Q: The target is ComFB, a late competence development protein from Selenomonas, and the binder is a nanobody, numbered sequentially along its chain.

Target: MPIKNTMEEFVQQNIDAVLRMYPDCCSCEKCKEDIMALALNHLPPKYVSTHKGDLFARIATMDPVDKAFIIQEIAKAIQIVHKMPRH

Starting nanobody: QVQLVESGGGLVQPGGSLRLSCAASGFDLKNTFMNWVRQPPGKGLEWVSGILFNGAIIVYADSVEGRFTIIRDNDKKMVYLQMTSLKTEDTAVYYCAKDLKFIGGSGELYADHEGQGTQVTVSS

The predicted pose of the binder on its target:
């Protein structure tokens, strides 16, 4: 399988929940793309290159501290994009 | 400038309770994800809990969930950690922090904390 960063999926799983806490911030698709890119650039990547590695990463319970870090970086990215939206 | 001042630690028996306080200044607390971390004797930093600005998202480490409660009071610029059912393994210096970071590619926790922390000792 092609190499992929499973952190992208983890950010996607949490971005909507965090955005709901910022009701004044734009949640359009372009803003969400910018938020996701900014957050991912500050998060450690979790690359996988095998179906077994990918399955394990997807099944493994996310450590609560990893979730806290993901939430933190999403929230910081939302505040940045809110100040300077592309649209 | 950012200042974080922890207090409320002390010596307590197993099963006891303590409430830690963090006085925050020099930044917009209500828009900041706030955390408690701890450093047990002879060990590195361990994340305990985090709280989003309005209290709507709260996360706990598995080892403390159900026993600890993180609370924020944006008007008083305070973050609290209510600890109950304390165990000897909870013995540590507790810090509040506004950022979490991993050190290099190792995955070790680094917290951006400014205070001296507050000692919690759980001992018979």
């Amino acid at each position: 399988m092609p190499i992929k960063n499973t952190m992208e999926e983890f950010v996607q799983q949490n971005i909507d929940a965090v955005l709901r806490m910022y009701p004044d911030c734009c949640s359009c698709e372009k803003c969400k793309e910018d938020i996701m890119a900014l957050a991912l650039n500050h998060l450690p990547p979790k690359y996988v290159s095998t179906h077994k590695g990918d399955l394990f990463a997807r099944i493994a319970t996310m450590d609560p501290v990893d979730k806290a870090f993901i939430i933190q970086e999403i929230a910081k990215a939302i505040q940045i994009v809110h100040k300077m939206p592309r649209h | 400038q950012v200042q974080l001042v922890e207090s409320g630690g002390g010596l307590v028996q197993p099963g006891g309770s303590l409430r830690l306080s963090c006085a925050a200044s020099g930044f917009d607390l209500k828009n900041t994800f706030m955390n408690w971390v701890r450093q047990p004797p002879g060990k590195g930093l361990e994340w305990v809990s985090g709280i989003l600005f309005n209290g709507a998202i709260i996360v706990y480490a598995d080892s403390v969930e159900g026993r600890f409660t993180i609370i924020r009071d944006n008007d008083k610029k305070m973050v609290y950690l209510q600890m109950t059912s304390l165990k000897t393994e909870d013995t540590a210096v507790y810090y509040c922090a506004k950022d979490l970071k991993f050190i290099g590619g190792s995955g070790e926790l680094y917290a951006d904390h400014e205070g001296q922390g507050t000692q919690v000792t759980v001992s018979s």

Which part of the target matters here?

A: The site is mostly helical. One stretch supplies A17, V18 and M21, with Y22 in the adjoining loop. Another supplies P64, V65, D66, A68, F69, I71, Q72, E73, A75, K76 and Q79. Every structure and outcome here is computed, and none is measured.

Q: The start has no reliable pose, so its contacts are unknown. What do the nanobody changes I57W and L100S do together?

A: They give a predicted loss. The pose stays uncertain, so contacts cannot explain it, and neither change can be singled out. The start remains the current lead.

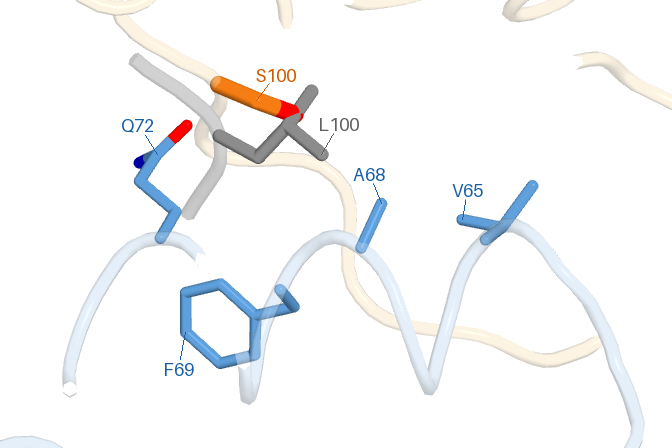
L100S is shown with the old side chain gray, the new one orange and target V65, A68, F69 and Q72 blue. Each close-up shows one of several predicted models, with close polar atoms joined by dashes; only those that persist from model to model count as bonds in the text.

Q: What about A56G, where the alanine likewise has no known contacts?

A: That is a large predicted gain, and it becomes the current lead. A defined pose appears, with G56 just brushing target M21. Removing the methyl group may relieve crowding or let this loop, CDR2, bend more favorably.

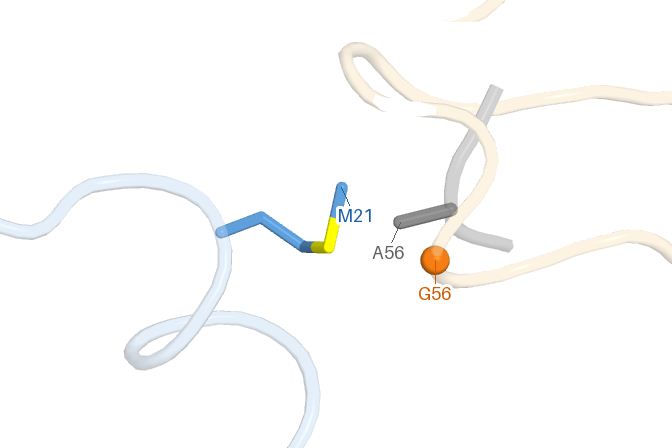
A56G is shown beside target M21.

Q: Binder L52 rests on target M21 and Y22, while L100 meets target F69 and hydrogen-bonds to Q72 through its backbone. What follows from L52D with L100Q?

A: A large predicted loss follows, with no dependable pose. Both changes put polar groups against greasy surfaces, a likely cost, though their shares cannot be separated.

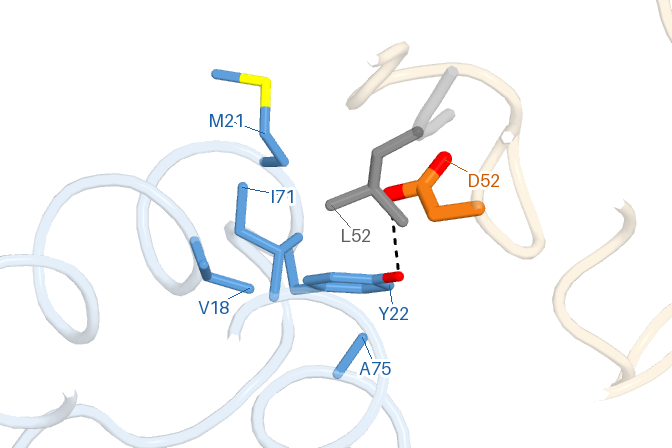
L52D is shown among target V18, M21, Y22, I71 and A75.

Q: L100 has those same contacts, and binder K101 grazes target F69. How does L100N with K101I fare?

A: It suffers a large predicted loss, and the pose becomes uncertain. Asparagine may cover target F69 poorly, but K101I could also contribute.

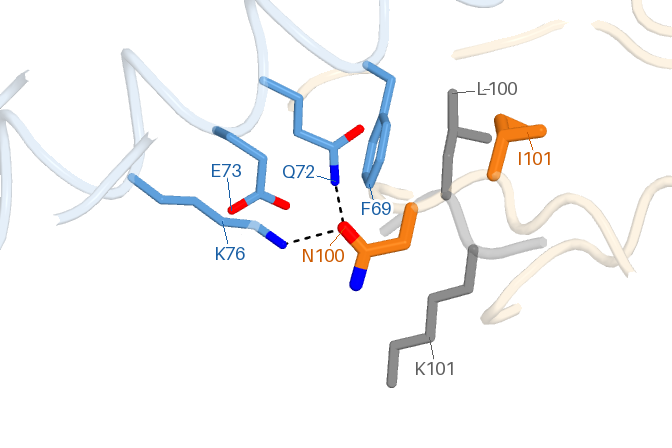
L100N and K101I are shown with target F69, Q72, E73 and K76.

Q: And L100I alone, replacing that leucine beside target F69 and Q72?

A: This brings a predicted gain and joins A56G in the current lead. Isoleucine keeps both the F69 packing and the backbone bond to Q72. Its branching may fit better, but the contacts do not show why.

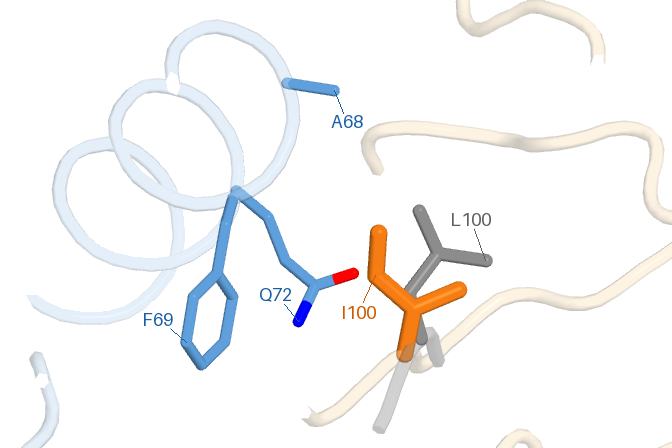
L100I is shown with target A68, F69 and Q72.

Q: I100 now lies against target F69 and bonds to Q72. What does I100F do?

A: The prediction is about level, so isoleucine stays. The ring reaches target V65, A68, F69 and Q72, the backbone bond persists, and binder L52 picks up target Y22. Touching more residues does not necessarily improve a design.

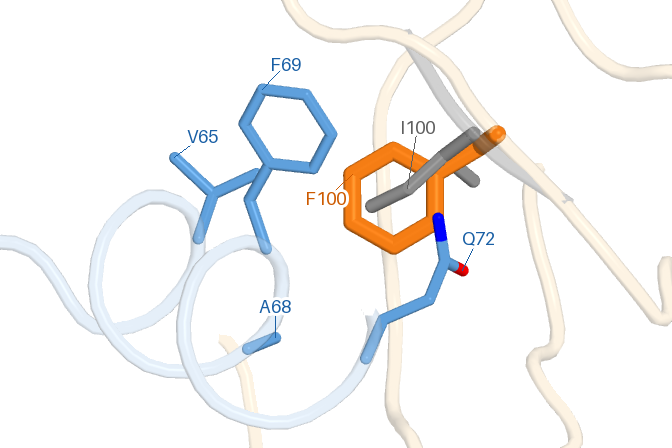
I100F is shown with target V65, A68, F69 and Q72.

Q: Binder F33 sits against target A68, I71 and Q72. What happens with F33V?

A: The predicted loss is large, and the nanobody can no longer be placed reliably. Valine is hydrophobic but probably too short to fill the ring's space against the helix.

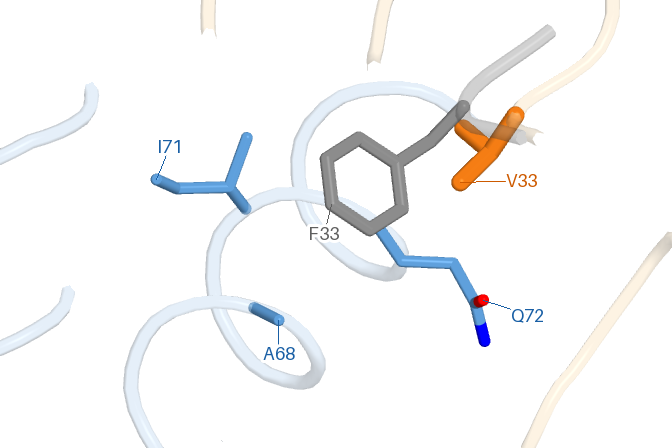
F33V is shown with target A68, I71 and Q72.

Q: Binder V59 touches target P64. How about V59R?

A: It produces a large predicted loss. Arginine lies against target I71 instead of P64, while binder L52 gains target Y22. A long, charged side chain seems a poor substitute for a compact nonpolar contact with proline.

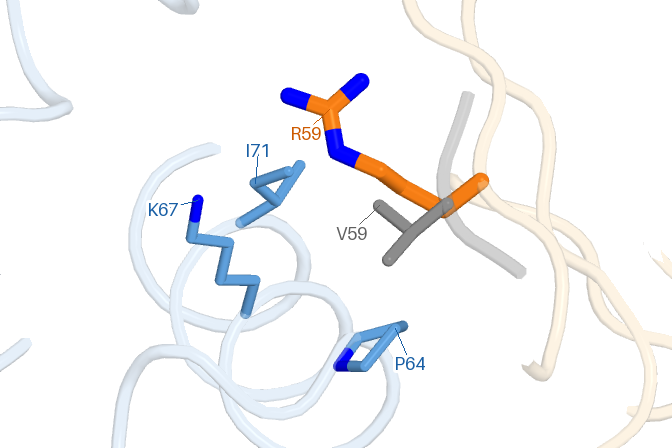
V59R is shown with target P64, K67 and I71.

Q: Returning to the ring on target A68, I71 and Q72, what does F33D give?

A: It gives a large predicted loss and no trustworthy pose. Aspartate would bring charge to a mostly nonpolar patch. Since valine also fares badly, losing the ring may be damaging enough.

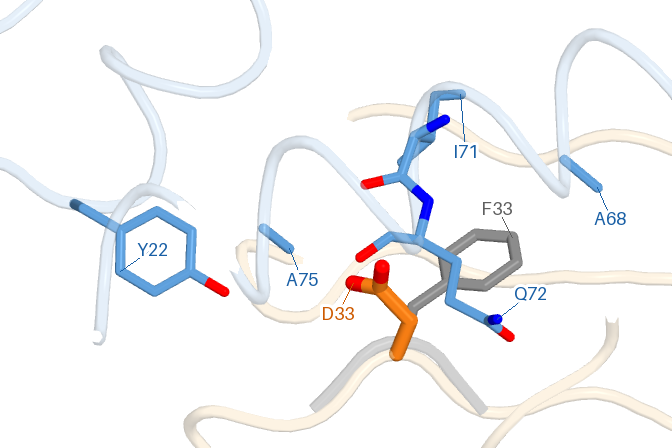
F33D is laid onto the earlier design's pose, with target Y22, A68, I71, Q72 and A75.

Q: Binder N31 leans on target Y22, and its backbone hydrogen-bonds to Y22 and Q79. What about N31Y?

A: There is little predicted difference, and N31 stays. Tyrosine keeps the same packing and bonds, plausibly because backbone bonds need no particular side chain.

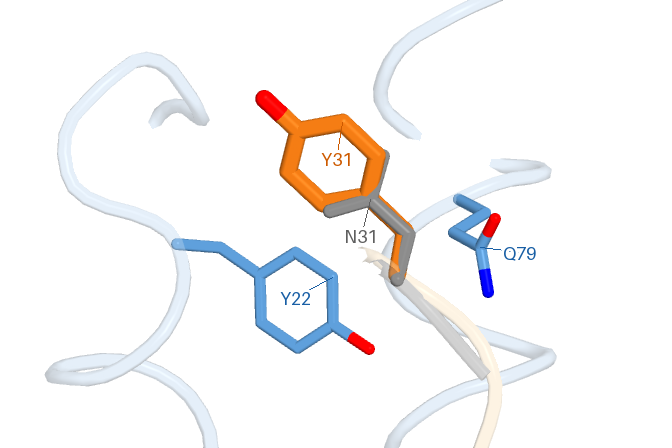
N31Y is shown with target Y22 and Q79.

Q: And N31L, at that same contact with target Y22 and Q79?

A: It too is a predicted tie and is not kept. Leucine preserves those interactions, although binder L52 loses touch with target A75. Position 31 appears to tolerate quite different side chains.

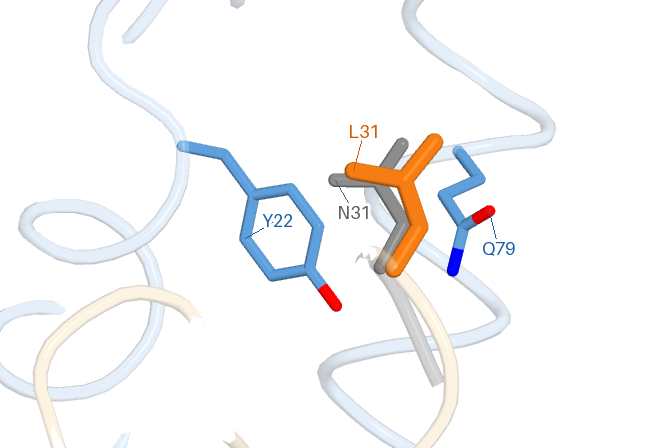
N31L is shown with target Y22 and Q79.

Q: Binder F53 only skims target M21, and L109 has no consistent partner. What comes of F53L with L109F?

A: The pair yields a predicted loss and is dropped. L53 settles against target M21 and Y22, while F109 makes no lasting contact. These contacts do not explain the loss, and either change could be responsible.

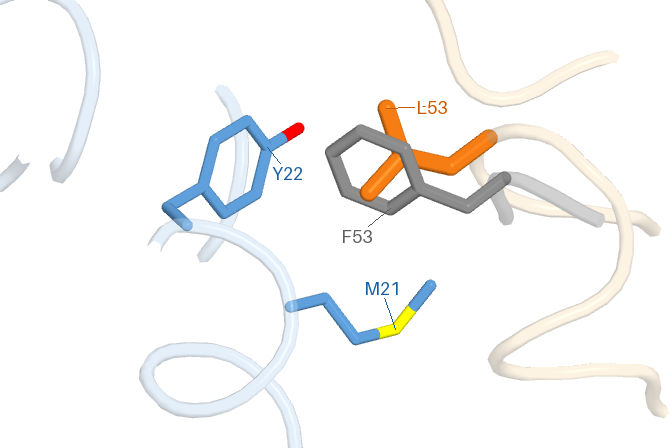
F53L is shown with target M21 and Y22.

Q: Binder F102 rests on target V65 and F69, with F53 still skimming M21. What about F53G with F102R?

A: Together they make a predicted gain, and both enter the current lead. G53 grazes M21, and R102 keeps F69 but not V65. Elsewhere, binder L52, I57 and L109 gain target Y22, A17 and F69, respectively. The loops may settle more snugly, but neither change alone can take the credit.

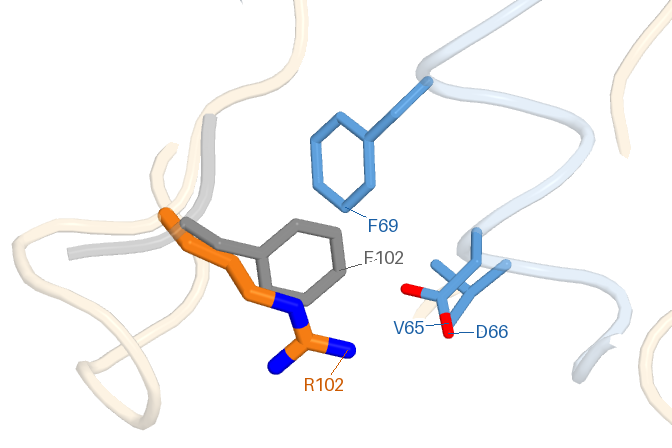
F102R is shown with target V65, D66 and F69.

Q: Binder I57 nestles among target A17, V18, M21 and I71. How does I57L compare?

A: It comes out about even in the prediction, so I57 stays. Leucine gives up I71 but keeps the others, suggesting that a similarly sized aliphatic group is enough.

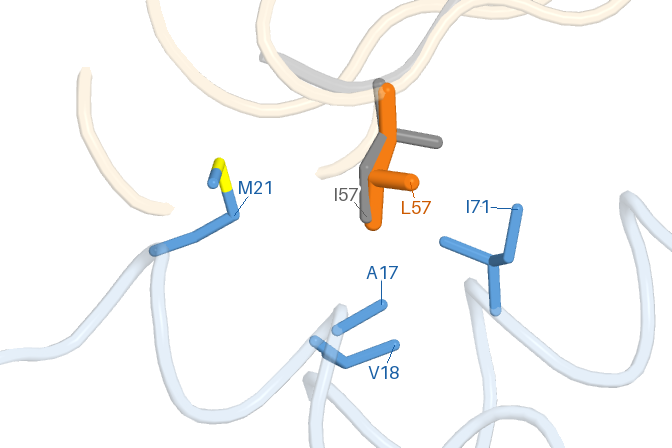
I57L is shown with target A17, V18, M21 and I71.

Q: Binder I103 makes no persistent contact with the target. What does I103L do?

A: The prediction hardly moves, and the change is left out. Leucine finds no partner either, which probably explains the indifference.

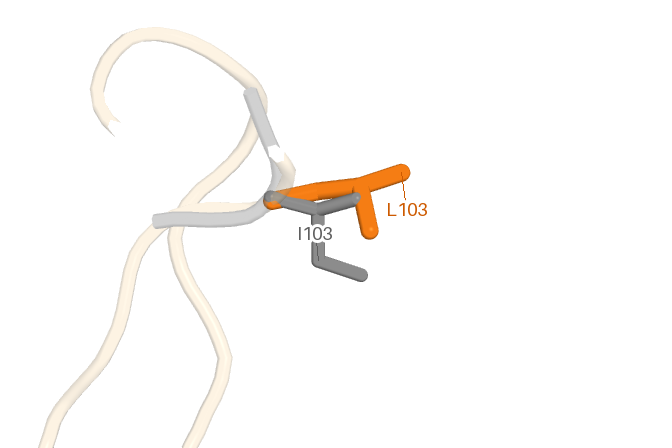
I103L is shown with no target residue near enough to draw.

Q: Binder L29 also lacks a regular target contact. What about L29F?

A: Neither a gain nor a loss is predicted, so L29 remains. The ring does not engage the target, and the nanobody seems to accommodate its bulk.

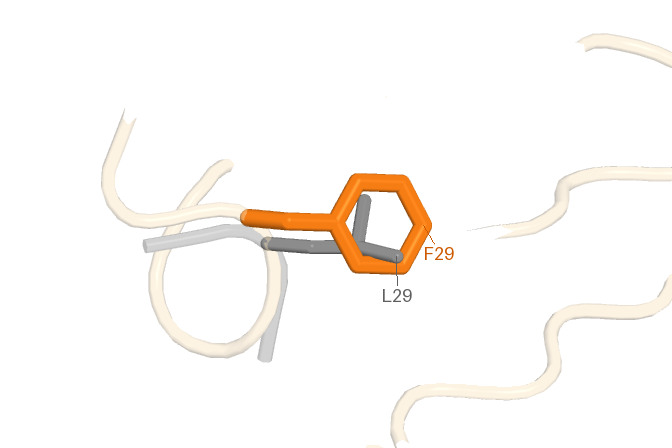
L29F is shown without any target residue in drawing range.

Q: Binder D99 hydrogen-bonds to target Q72 and forms a salt bridge with K76, but sits near the like-charged E73. What happens with D99T?

A: The predicted result is much the same, and D99 stays. Threonine only brushes Q72 and K76. Relief from repulsion by E73 may offset the lost attractions.

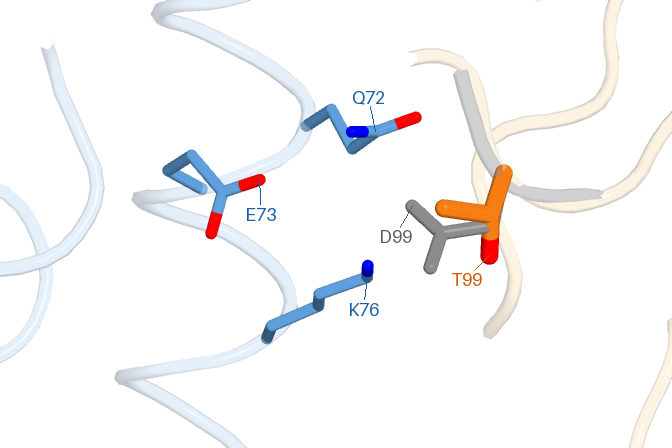
D99T is shown with target Q72, E73 and K76.

Q: Binder F33 covers target A68, I71 and Q72, and I57 meets target A17, V18, M21 and I71. How does F33Y with I57M do?

A: It registers a predicted loss and is set aside. Both residues keep their partners, so the contacts offer no explanation. The added hydroxyl may be costly to bury, or methionine's flexibility may be unhelpful.

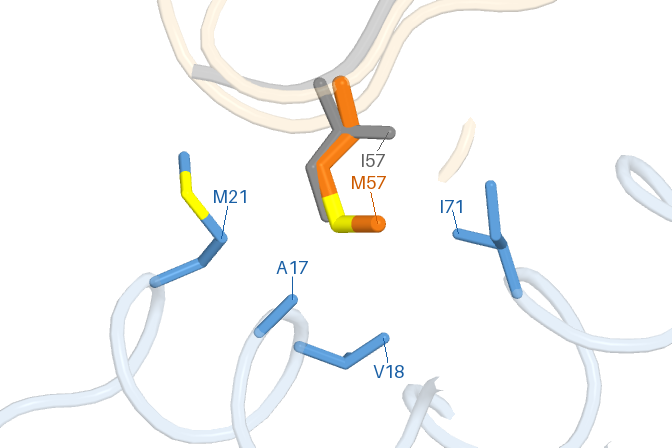
I57M is shown with target A17, V18, M21 and I71.

Q: Binder K98 lightly touches target Q72. What about K98S?

A: The prediction is essentially unchanged, and K98 stays. Serine has no stable target contact, so that light touch probably contributes little.

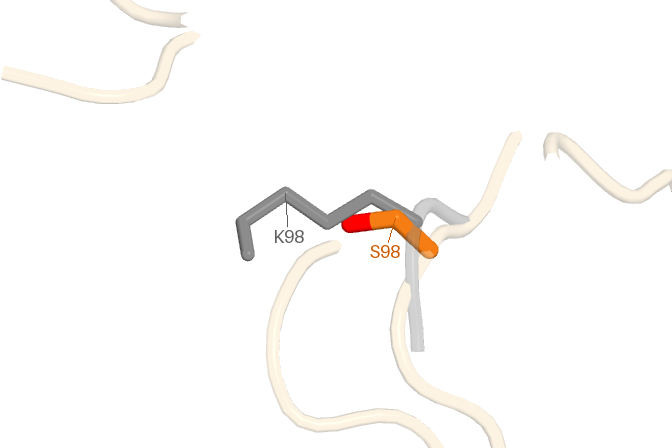
K98S is shown with no target residue close enough to include.

Q: Which design is best overall?

A: The one carrying F53G, A56G, L100I and F102R. It shows a large predicted gain over the start, with moderate confidence in its modelled interface.

Its sequence is: QVQLVESGGGLVQPGGSLRLSCAASGFDLKNTFMNWVRQPPGKGLEWVSGILGNGGIIVYADSVEGRFTIIRDNDKKMVYLQMTSLKTEDTAVYYCAKDIKRIGGSGELYADHEGQGTQVTVSS

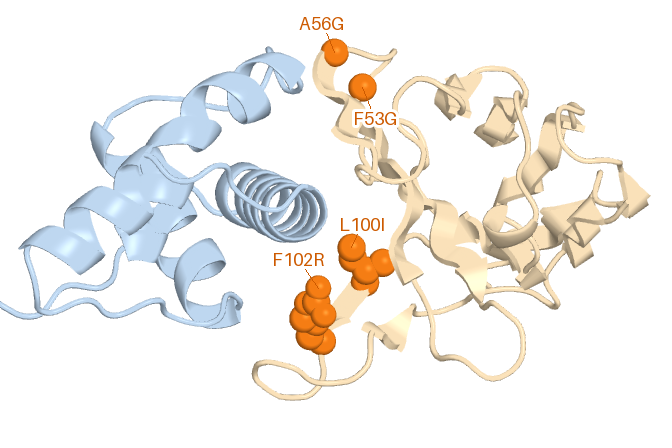
The whole final complex is shown with the target pale blue, the binder pale orange and side chains that differ from the start as orange spheres.

Q: What does this target want from a binder?

A: The predictions favor a mostly hydrophobic face fitted to its helices. They favor phenylalanine at binder position 33, against target A68, I71 and Q72, and isoleucine or leucine at 57, against target A17, V18 and M21. At 100, isoleucine or phenylalanine covers target F69 while the backbone bonds to Q72. Binder L52 bridges the two stretches of the site, touching target M21, Y22, I71 and A75, and binder W47, V59 and D62 gather around target P64.

Glycine is favored at binder position 56, as is the pairing of G53 with R102, in which binder R102 and L109 both meet target F69. Position 31 bonds through its backbone and accepts varied side chains, while 29, 98, 99 and 103 each tolerate the one replacement tried.

The predictions argue against valine or aspartate at 33 and arginine at 59. They also disfavor polar replacements at 52 and 100, though that evidence comes only from paired changes.